Engineer: The target is a DUF5666 domain-containing protein from Kocuria, possibly just one domain of it: MQEAQDEGTEAAAAMLNETVTFENEVTEVHGPNLFTVGDEDTPVVGFDAAAAGLEDGDRVEVTGTVRQIVLTDTEAWGGFDFDQDENNYLVERELDLGVVAENVQAVPEE

The starting binder is a nanobody: DVQLQASGGGSVQAGGSLRLSCVASQNIPYFLNMGWYRQVPGSQRERVALIGIRRIDYAGSVEGRFTISRDNAKNSIYLQMNNLKPEDSAVYYCRAVGSNDYWGQGTQVTVSS

Backbone model:
């Protein structure tokens, strides 16, 4: 995920529509359909982090599908009821990569 | 599939104590949040205590009297309930939250005045 953004468009395209699993820290919960993780504030969509009790700084493992944020692509993005704050954030991230979540779980501490 | 089993309810006089237990069949370390809710007939379930990855949260009505804890090795969470009041009478349910939302069977708590 992070490596794709560092290596540019070619690496990012290779990850499009792939299911990935990665660990990172929550950086912000924007609403019931959107939270961000890691130094790049990678958008994770389709999981209600607030209802699950997630907060900034929580370390999570995310499994999901990598997609380019294209808000007019209703097949990829039209199934979510984004609130105003979520929409405003995603407009700022148009064409960046995001993750449509399939699973979010804690990373157990030793 | 995860199964949750709540136990430890019973009848007690006001001022008494009870300890509830909730045993999960698996996955306690991986849940994002676990906790206890309670319900009286005719009302919605209300949050009592939650234990998340880094933080614990209590309903104001129980703060200072109830303590939630987690034992990952036993796949269990607990609710120590002290200084019980008649208004604490309810069915108590445990919940585990991840990508799925799991609820246990209830355990009845009855507090007599």
């Amino acid at each position: 995920m992070q490596e794709a953004q560092d290596e540019g468009t070619e690496a990012a395209a290779a990850m499009l529509n792939e299911t990935v699993t990665f660990e990172n820290e929550v950086t912000e919960v924007h609403g019931p359909n959107l939270f961000t993780v890691g130094d790049e504030d990678t958008p994770v969509v389709g999981f209600d982090a607030a209802a699950a009790g997630l907060e900034d700084g929580d370390r999570v493992e995310v499994t999901g599908t990598v997609r380019q944020i294209v808000l007019t692509d209703t097949e990829a993005w039209g199934g979510f009821d984004f609130d105003q704050d979520e929409n405003n954030y995603l407009v700022e991230r148009e064409l960046d990569l995001g993750v449509v979540a399939e699973n979010v779980q804690a990373v157990p501490e030793e | 599939d995860v199964q949750l089993q709540a136990s430890g309810g019973g009848s007690v006089q006001a001022g008494g104590s009870l300890r509830l237990s909730c045993v999960a069949s698996q996955n306690i370390p991986y849940f994002l949040n676990m906790g206890w809710y309670r319900q009286v007939p005719g009302s919605q379930r209300e949050r009592v205590a939650l234990i998340g990855i880094r933080r614990i949260d209590y309903a104001g009505s129980v703060e200072g009297r109830f303590t939630i804890s987690r034992d990952n090795a036993k796949n269990s969470i607990y609710l120590q309930m002290n200084n019980l009041k008649p208004e604490d009478s309810a069915v108590y349910y445990c919940r585990a939250v991840g990508s799925n939302d799991y609820w246990g069977q209830g355990t009845q708590v009855t507090v007599s005045s």

With residues numbered sequentially along each chain, where does it sit?

Analyst: Binder CDR1 lies along the target strand ending at A106. Binder L32 nestles among target F47, L54, V104, Q105 and A106, while binder Y30 forms a backbone hydrogen bond with A106. In CDR2, R54 and R55 make salt bridges with target D58 and E55, respectively. In CDR3, V97 rests on target A52, and S99 hydrogen-bonds to target N103 and the V104 backbone. These structures and all the binding effects, however plausible, are computed rather than measured.

Engineer: Each trial edits the best design so far and is compared with it. What does Y30M+L32M do?

Analyst: It is predicted to be severely damaging. The model finds no reliable placement for the binder. Both CDR1 residues lay against the target strand, and flexible methionines may fit it less snugly than a ring and a branched leucine.

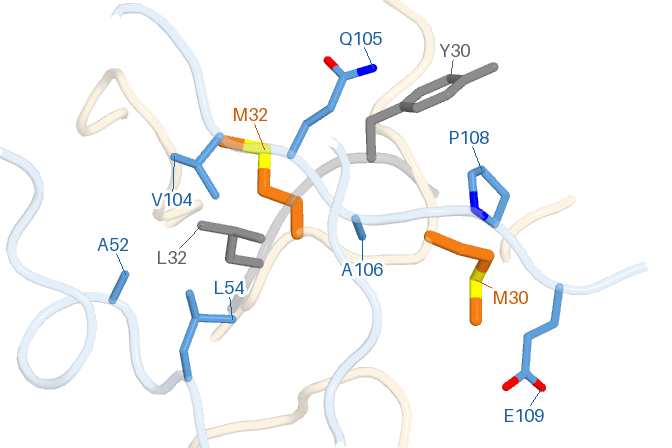
Y30M+L32M overlaid on the earlier pose near target L54, A106 and P108, with old side chains gray, new ones orange and target residues blue. Only one of the repeated predictions is pictured each time, with dashes for its possible hydrogen bonds; the discussion ignores those that don't recur across predictions.

Engineer: What about F31W+I53Y?

Analyst: Heavy damage is predicted, with no dependable binding geometry. Binder F31 only grazed target A106, while I53 in CDR2 rested against D58 and A106. Larger aromatic side chains may crowd this edge.

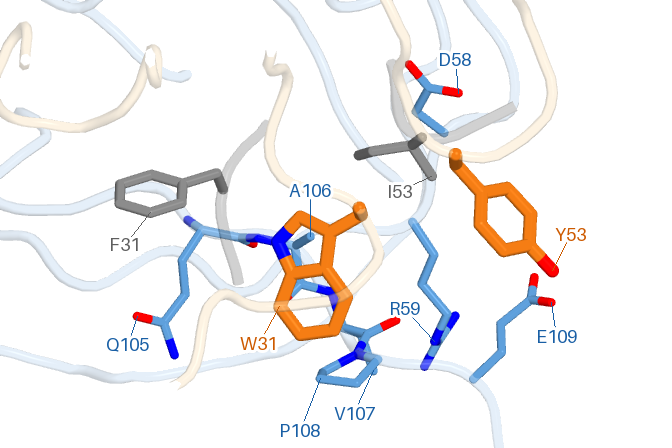
F31W+I53Y overlaid on the earlier pose near target D58 and A106.

Engineer: And L32Y+N33D?

Analyst: That is predicted to be very damaging, leaving the complex unresolved. Tyrosine brings bulk and a hydroxyl into the leucine's largely nonpolar niche. Binder N33 skimmed target A52 and G53, and aspartate there adds negative charge near an acidic target. Either could be responsible.

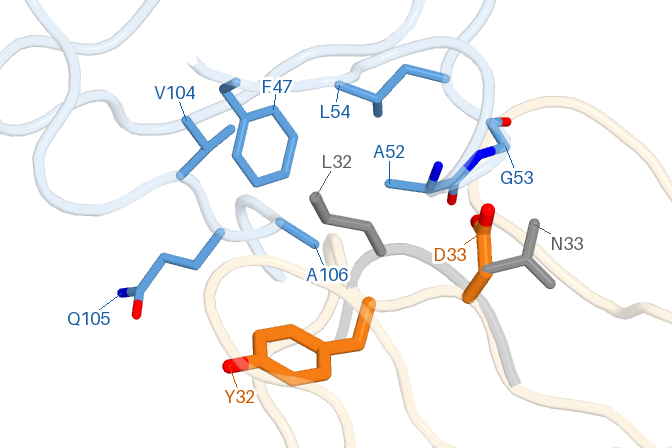
L32Y+N33D overlaid on the earlier pose near target F47, A52 and L54.

Engineer: How does Y30N+L32F fare?

Analyst: The pair is predicted to be strongly damaging, and the binder's position becomes uncertain. Asparagine removes the ring that lay against target Q105 and P108. Phenylalanine keeps binder position 32 hydrophobic but may be too broad.

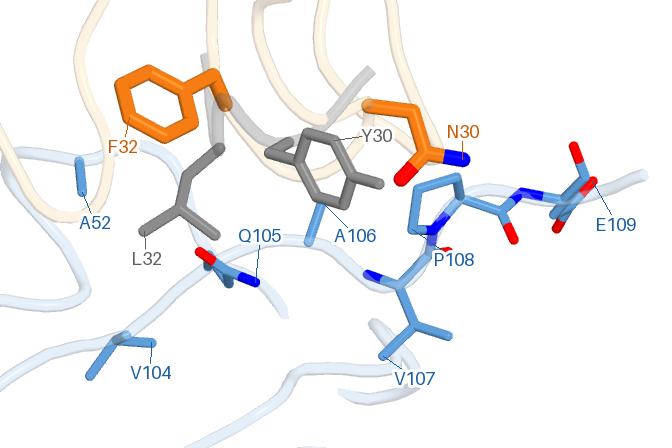
Y30N+L32F overlaid on the earlier pose near target Q105, A106 and P108.

Engineer: Suppose the edits are L32F+S99T?

Analyst: Again the predicted damage is severe, with no trustworthy arrangement. Threonine retains the hydroxyl of binder S99, but its extra methyl might hinder the approach to target N103 and V104. The ring at binder 32 remains a suspect too.

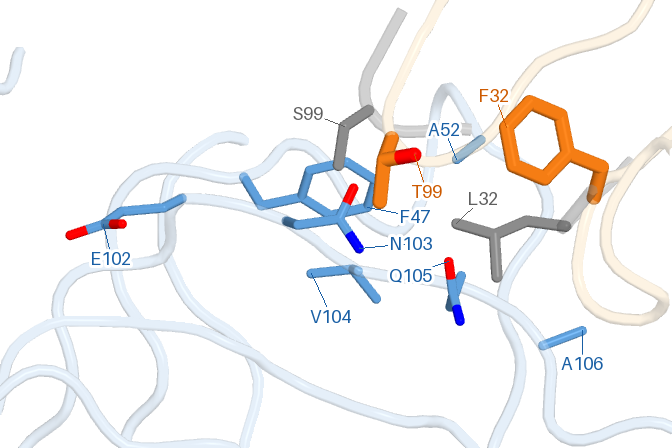
L32F+S99T overlaid on the earlier pose near target F47, N103 and V104.

Engineer: And L32Y+S99T?

Analyst: This too is predicted to be highly damaging, and the binder cannot be placed reliably. Neither aromatic at binder 32 works alongside the threonine, though the shared edit prevents us from blaming the rings alone.

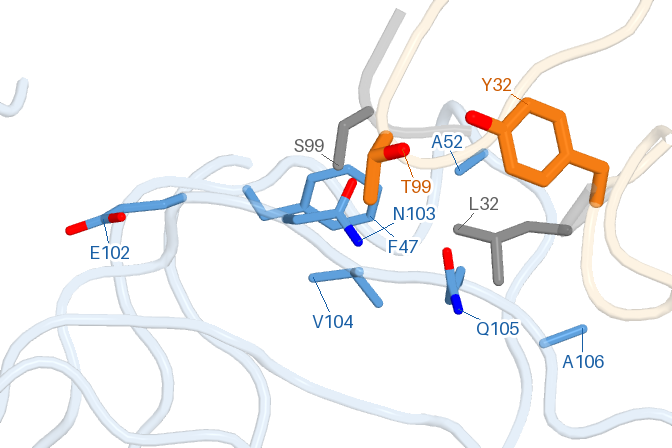
L32Y+S99T overlaid on the earlier pose near target F47, N103 and V104.

Engineer: What happens with P29A+N33S?

Analyst: It is predicted to be strongly advantageous and becomes the best design so far. Binder A29 keeps proline's contact with target P108, perhaps with a freer CDR1 backbone. Where binder N33 only brushed the surface, the shorter serine hydrogen-bonds to the target A52 backbone. That bond may explain the gain, although neither edit is isolated. Binder Y30 loses its contact with target Q105, and binder R55 its salt bridge with E55.

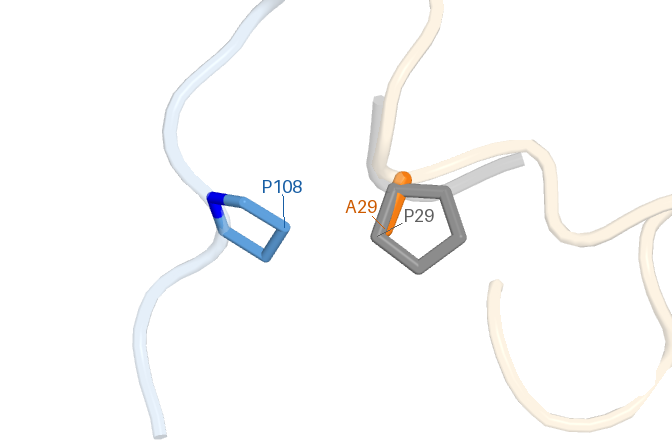
P29A, from P29A+N33S, beside target P108.

Engineer: With those carried forward, what does A29V+I53L do?

Analyst: It is predicted to be damaging. Binder V29 still meets target P108, and binder L53 keeps target D58 and A106 while adding L54. The contacts do not explain the decline.

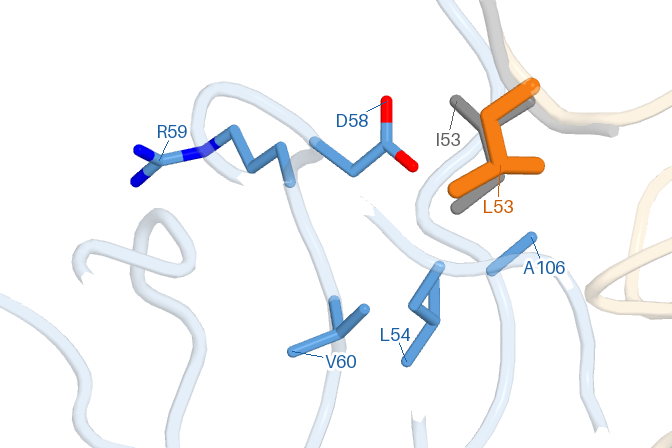
I53L, from A29V+I53L, near target L54, D58 and A106.

Engineer: How about Y30R+G98L?

Analyst: This pair is predicted to be advantageous, making it the best design so far. Binder R30 keeps the backbone pairing with target A106 and the P108 contact. It adds a salt bridge with E61, contact with Q105 and a further hydrogen bond to the A106 backbone. In CDR3, G98 hardly reached target F47 and V104, whereas leucine leans on Q105. Charge pairing and added packing may both help.

Elsewhere, binder R95 gains a hydrogen bond to the target A51 backbone. Binder L32 loses a contact with target A52, and binder S99 loses its hydrogen bond to N103.

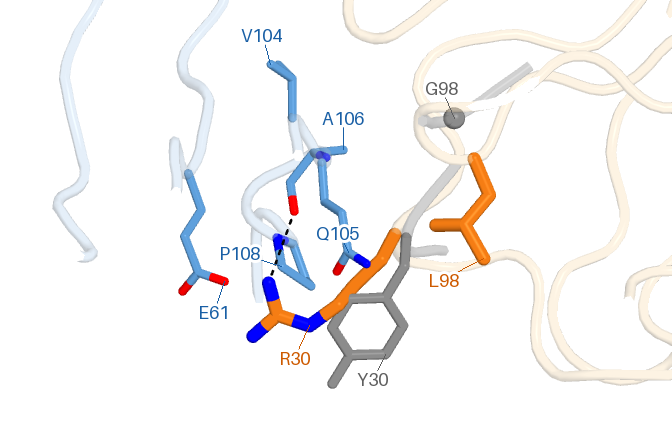
Y30R+G98L near target E61, Q105, A106 and P108.

Engineer: Keeping those edits too, what about A29E+V97I?

Analyst: The prediction is that it is damaging. Binder E29 and I97 retain their contacts with target P108 and A52, respectively. Binder L32 and R55 gain contacts, but R95 loses its bond to target A51. The larger isoleucine may shift CDR3, or glutamate may be unwelcome near so acidic a target.

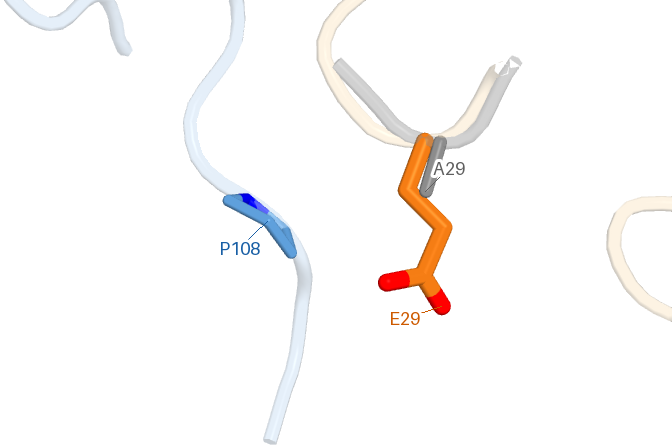
A29E, from A29E+V97I, beside target P108.

Engineer: And L32I+S33G?

Analyst: That is predicted to be damaging. Binder I32 keeps the leucine's partners and adds target A52, but glycine has no hydroxyl to hold the A52 backbone. Despite some new contacts elsewhere, binder R95 loses its bond to target A51, and binder L98 leaves Q105. The missing serine bond is a plausible cause.

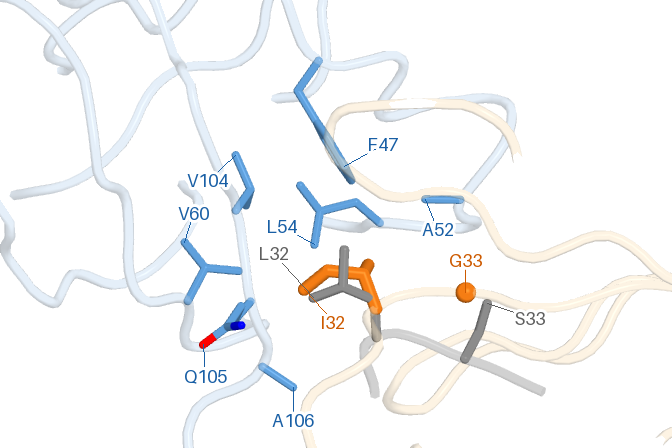
L32I+S33G near target F47, A52, L54 and V104.

Engineer: What comes of R30H+L98I?

Analyst: A strongly damaging effect is predicted. Binder H30 retains the backbone pairing with target A106 and touches P108, but loses the E61 salt bridge, the Q105 contact and the extra A106 bond. Binder I98 still rests on target Q105, which suggests that the shorter, mostly neutral histidine is the main problem.

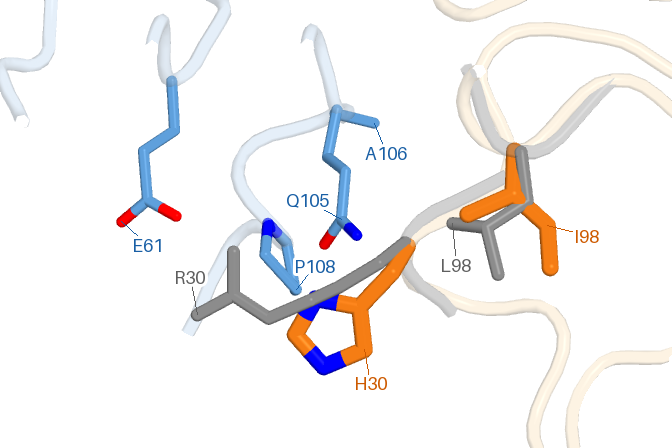
R30H+L98I near target E61, Q105 and A106.

Engineer: What does L98N+S99G do to CDR3?

Analyst: It is predicted to be damaging. Binder N98 only skims target Q105, where leucine sat firmly, and binder G99 gives up serine's N103 contact and V104 backbone bond. New contacts from binder R30 and L32 apparently do not offset the looser CDR3.

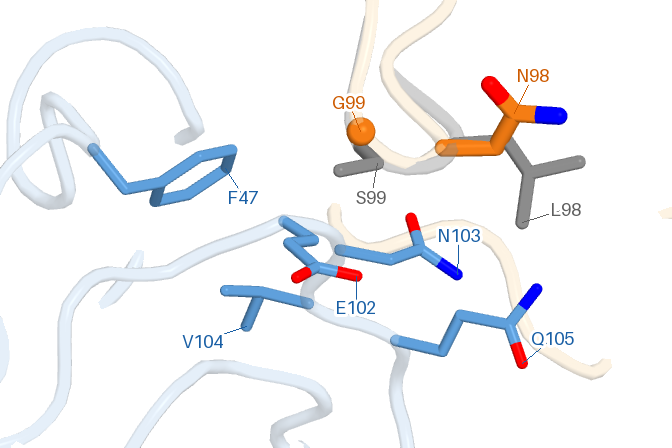
L98N+S99G near target N103, V104 and Q105.

Engineer: And L32E+V97I?

Analyst: The predicted effect is severely damaging, with no credible docking. Burying glutamate beside target F47 and L54 would probably be costly. Binder I97 was compatible with a defined complex earlier, so the charge is the likelier culprit.

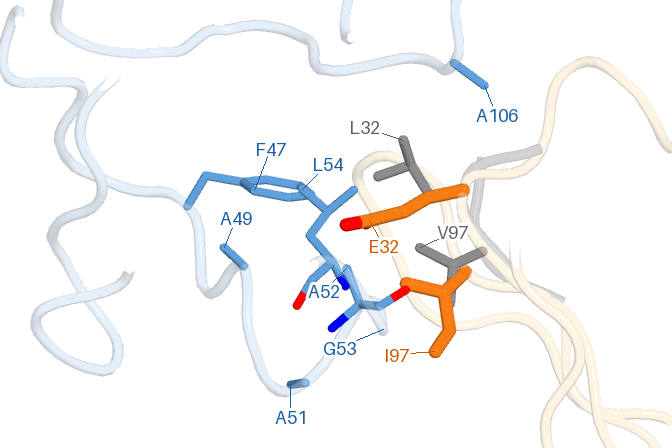
L32E+V97I overlaid on the earlier pose near target F47, A52 and L54.

Engineer: How does L32F+R95P turn out?

Analyst: It is predicted to be highly damaging, leaving the binding mode undetermined. Besides the bulky ring at binder 32, proline removes the arginine that bonded to the target A51 backbone and may distort the base of CDR3.

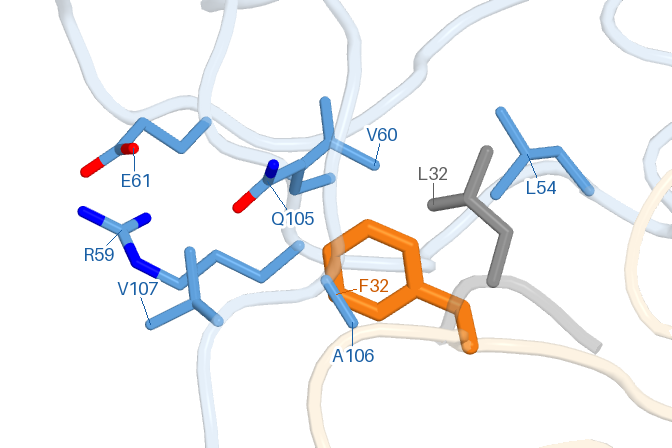
L32F, from L32F+R95P, overlaid on the earlier pose near target L54, Q105 and A106.

Engineer: What about R30Y+R54K?

Analyst: Together they are predicted to be damaging. Restoring binder Y30 forfeits the salt bridge with target E61, the Q105 contact and the extra A106 bond. Binder R54 was by now bridging to target E55 and D58 and bonding to the D56 backbone, but lysine engages only G57. Binder L98 also leaves target Q105. Charge alone seems insufficient at binder 54, where arginine's broad guanidinium group can reach several partners.

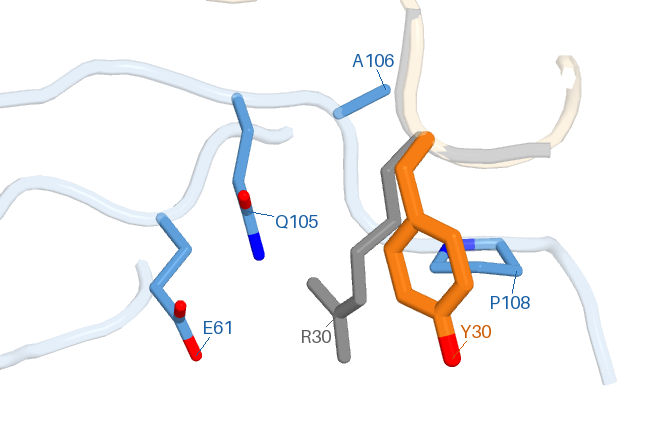
R30Y, from R30Y+R54K, near target E61, Q105 and A106.

Engineer: And L98S+S99P?

Analyst: Severe damage is predicted. Binder S98 has no lasting contact with the target. Binder P99 sits against target F47, N103 and V104 but, having neither a hydroxyl nor a backbone NH, loses the V104 bond. Binder R30 also trades its extra bond to target A106 for one to Q105. The new packing seems a poor substitute.

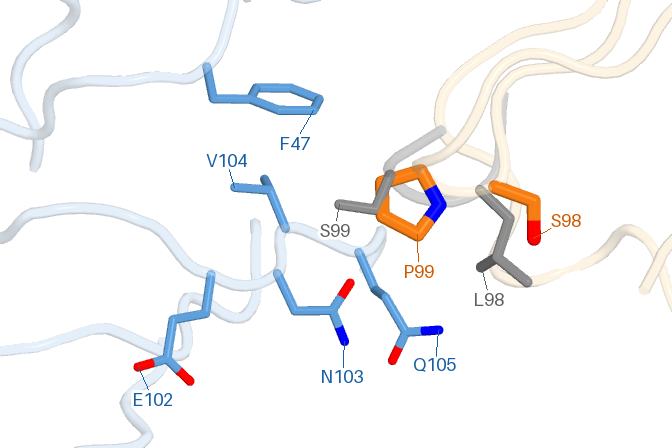
L98S+S99P near target F47, N103, V104 and Q105.

Engineer: What is the effect of F31S+R55L?

Analyst: It is predicted to be very damaging, and no convincing complex emerges. Binder F31 scarcely met target A106, and binder R55 simply rested on E55, so the contacts explain little. The ring may support CDR1's shape, or the positive charge may help beside this acidic loop.

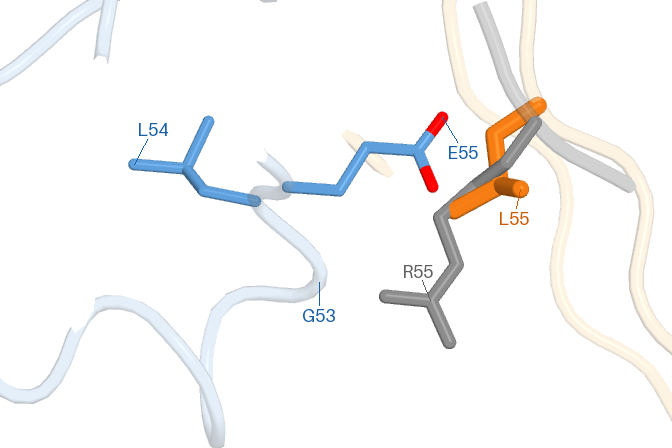
R55L, from F31S+R55L, overlaid on the earlier pose near target G53, L54 and E55.

Engineer: And R30K+S99V?

Analyst: The pair is predicted to be strongly damaging, with the binder's placement in doubt. Lysine keeps the charge but may not reproduce arginine's hold on target E61 and A106. Valine replaces the small polar serine beside target V104 with a branched, nonpolar side chain.

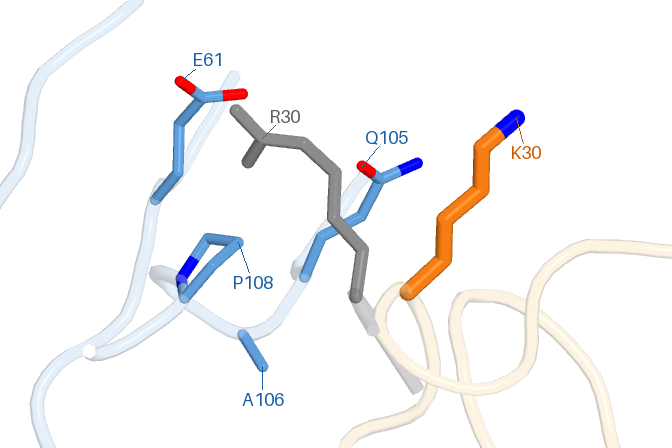
R30K+S99V overlaid on the earlier pose near target E61, Q105 and A106.

Engineer: Which design is best overall?

Analyst: The one carrying P29A+Y30R+N33S+G98L, which is predicted to bind far better than the start, with a confidently modelled interface: DVQLQASGGGSVQAGGSLRLSCVASQNIARFLSMGWYRQVPGSQRERVALIGIRRIDYAGSVEGRFTISRDNAKNSIYLQMNNLKPEDSAVYYCRAVLSNDYWGQGTQVTVSS

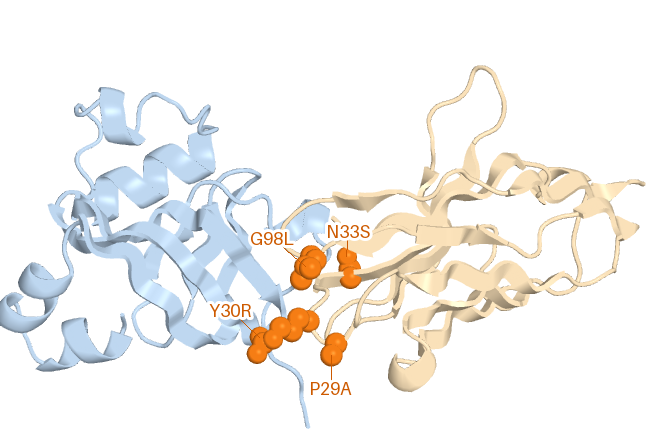
The whole final complex, with the target pale blue, the binder pale orange and side chains that differ from the start as orange spheres.

Engineer: So what does this target want from a binder?

Analyst: The predictions favor leucine at binder 32, seated among target F47, L54, V104 and A106. Around it, they favor arginine at binder 30 for target E61 and A106, and arginine at binder 54 for the acidic stretch from E55 to D58. Small serines at binder 33 and 99 bond to the target backbone at A52 and V104. Binder L98 covers target Q105, and binder R95 reaches the A51 backbone. Binder A29, F31, I53, R55 and V97 are best retained.

The predictions argue against aromatic or charged side chains at binder 32, replacing the arginines even with lysine, and removing or enlarging those serine side chains. Because every edit comes paired with another, each single-position preference remains an inference.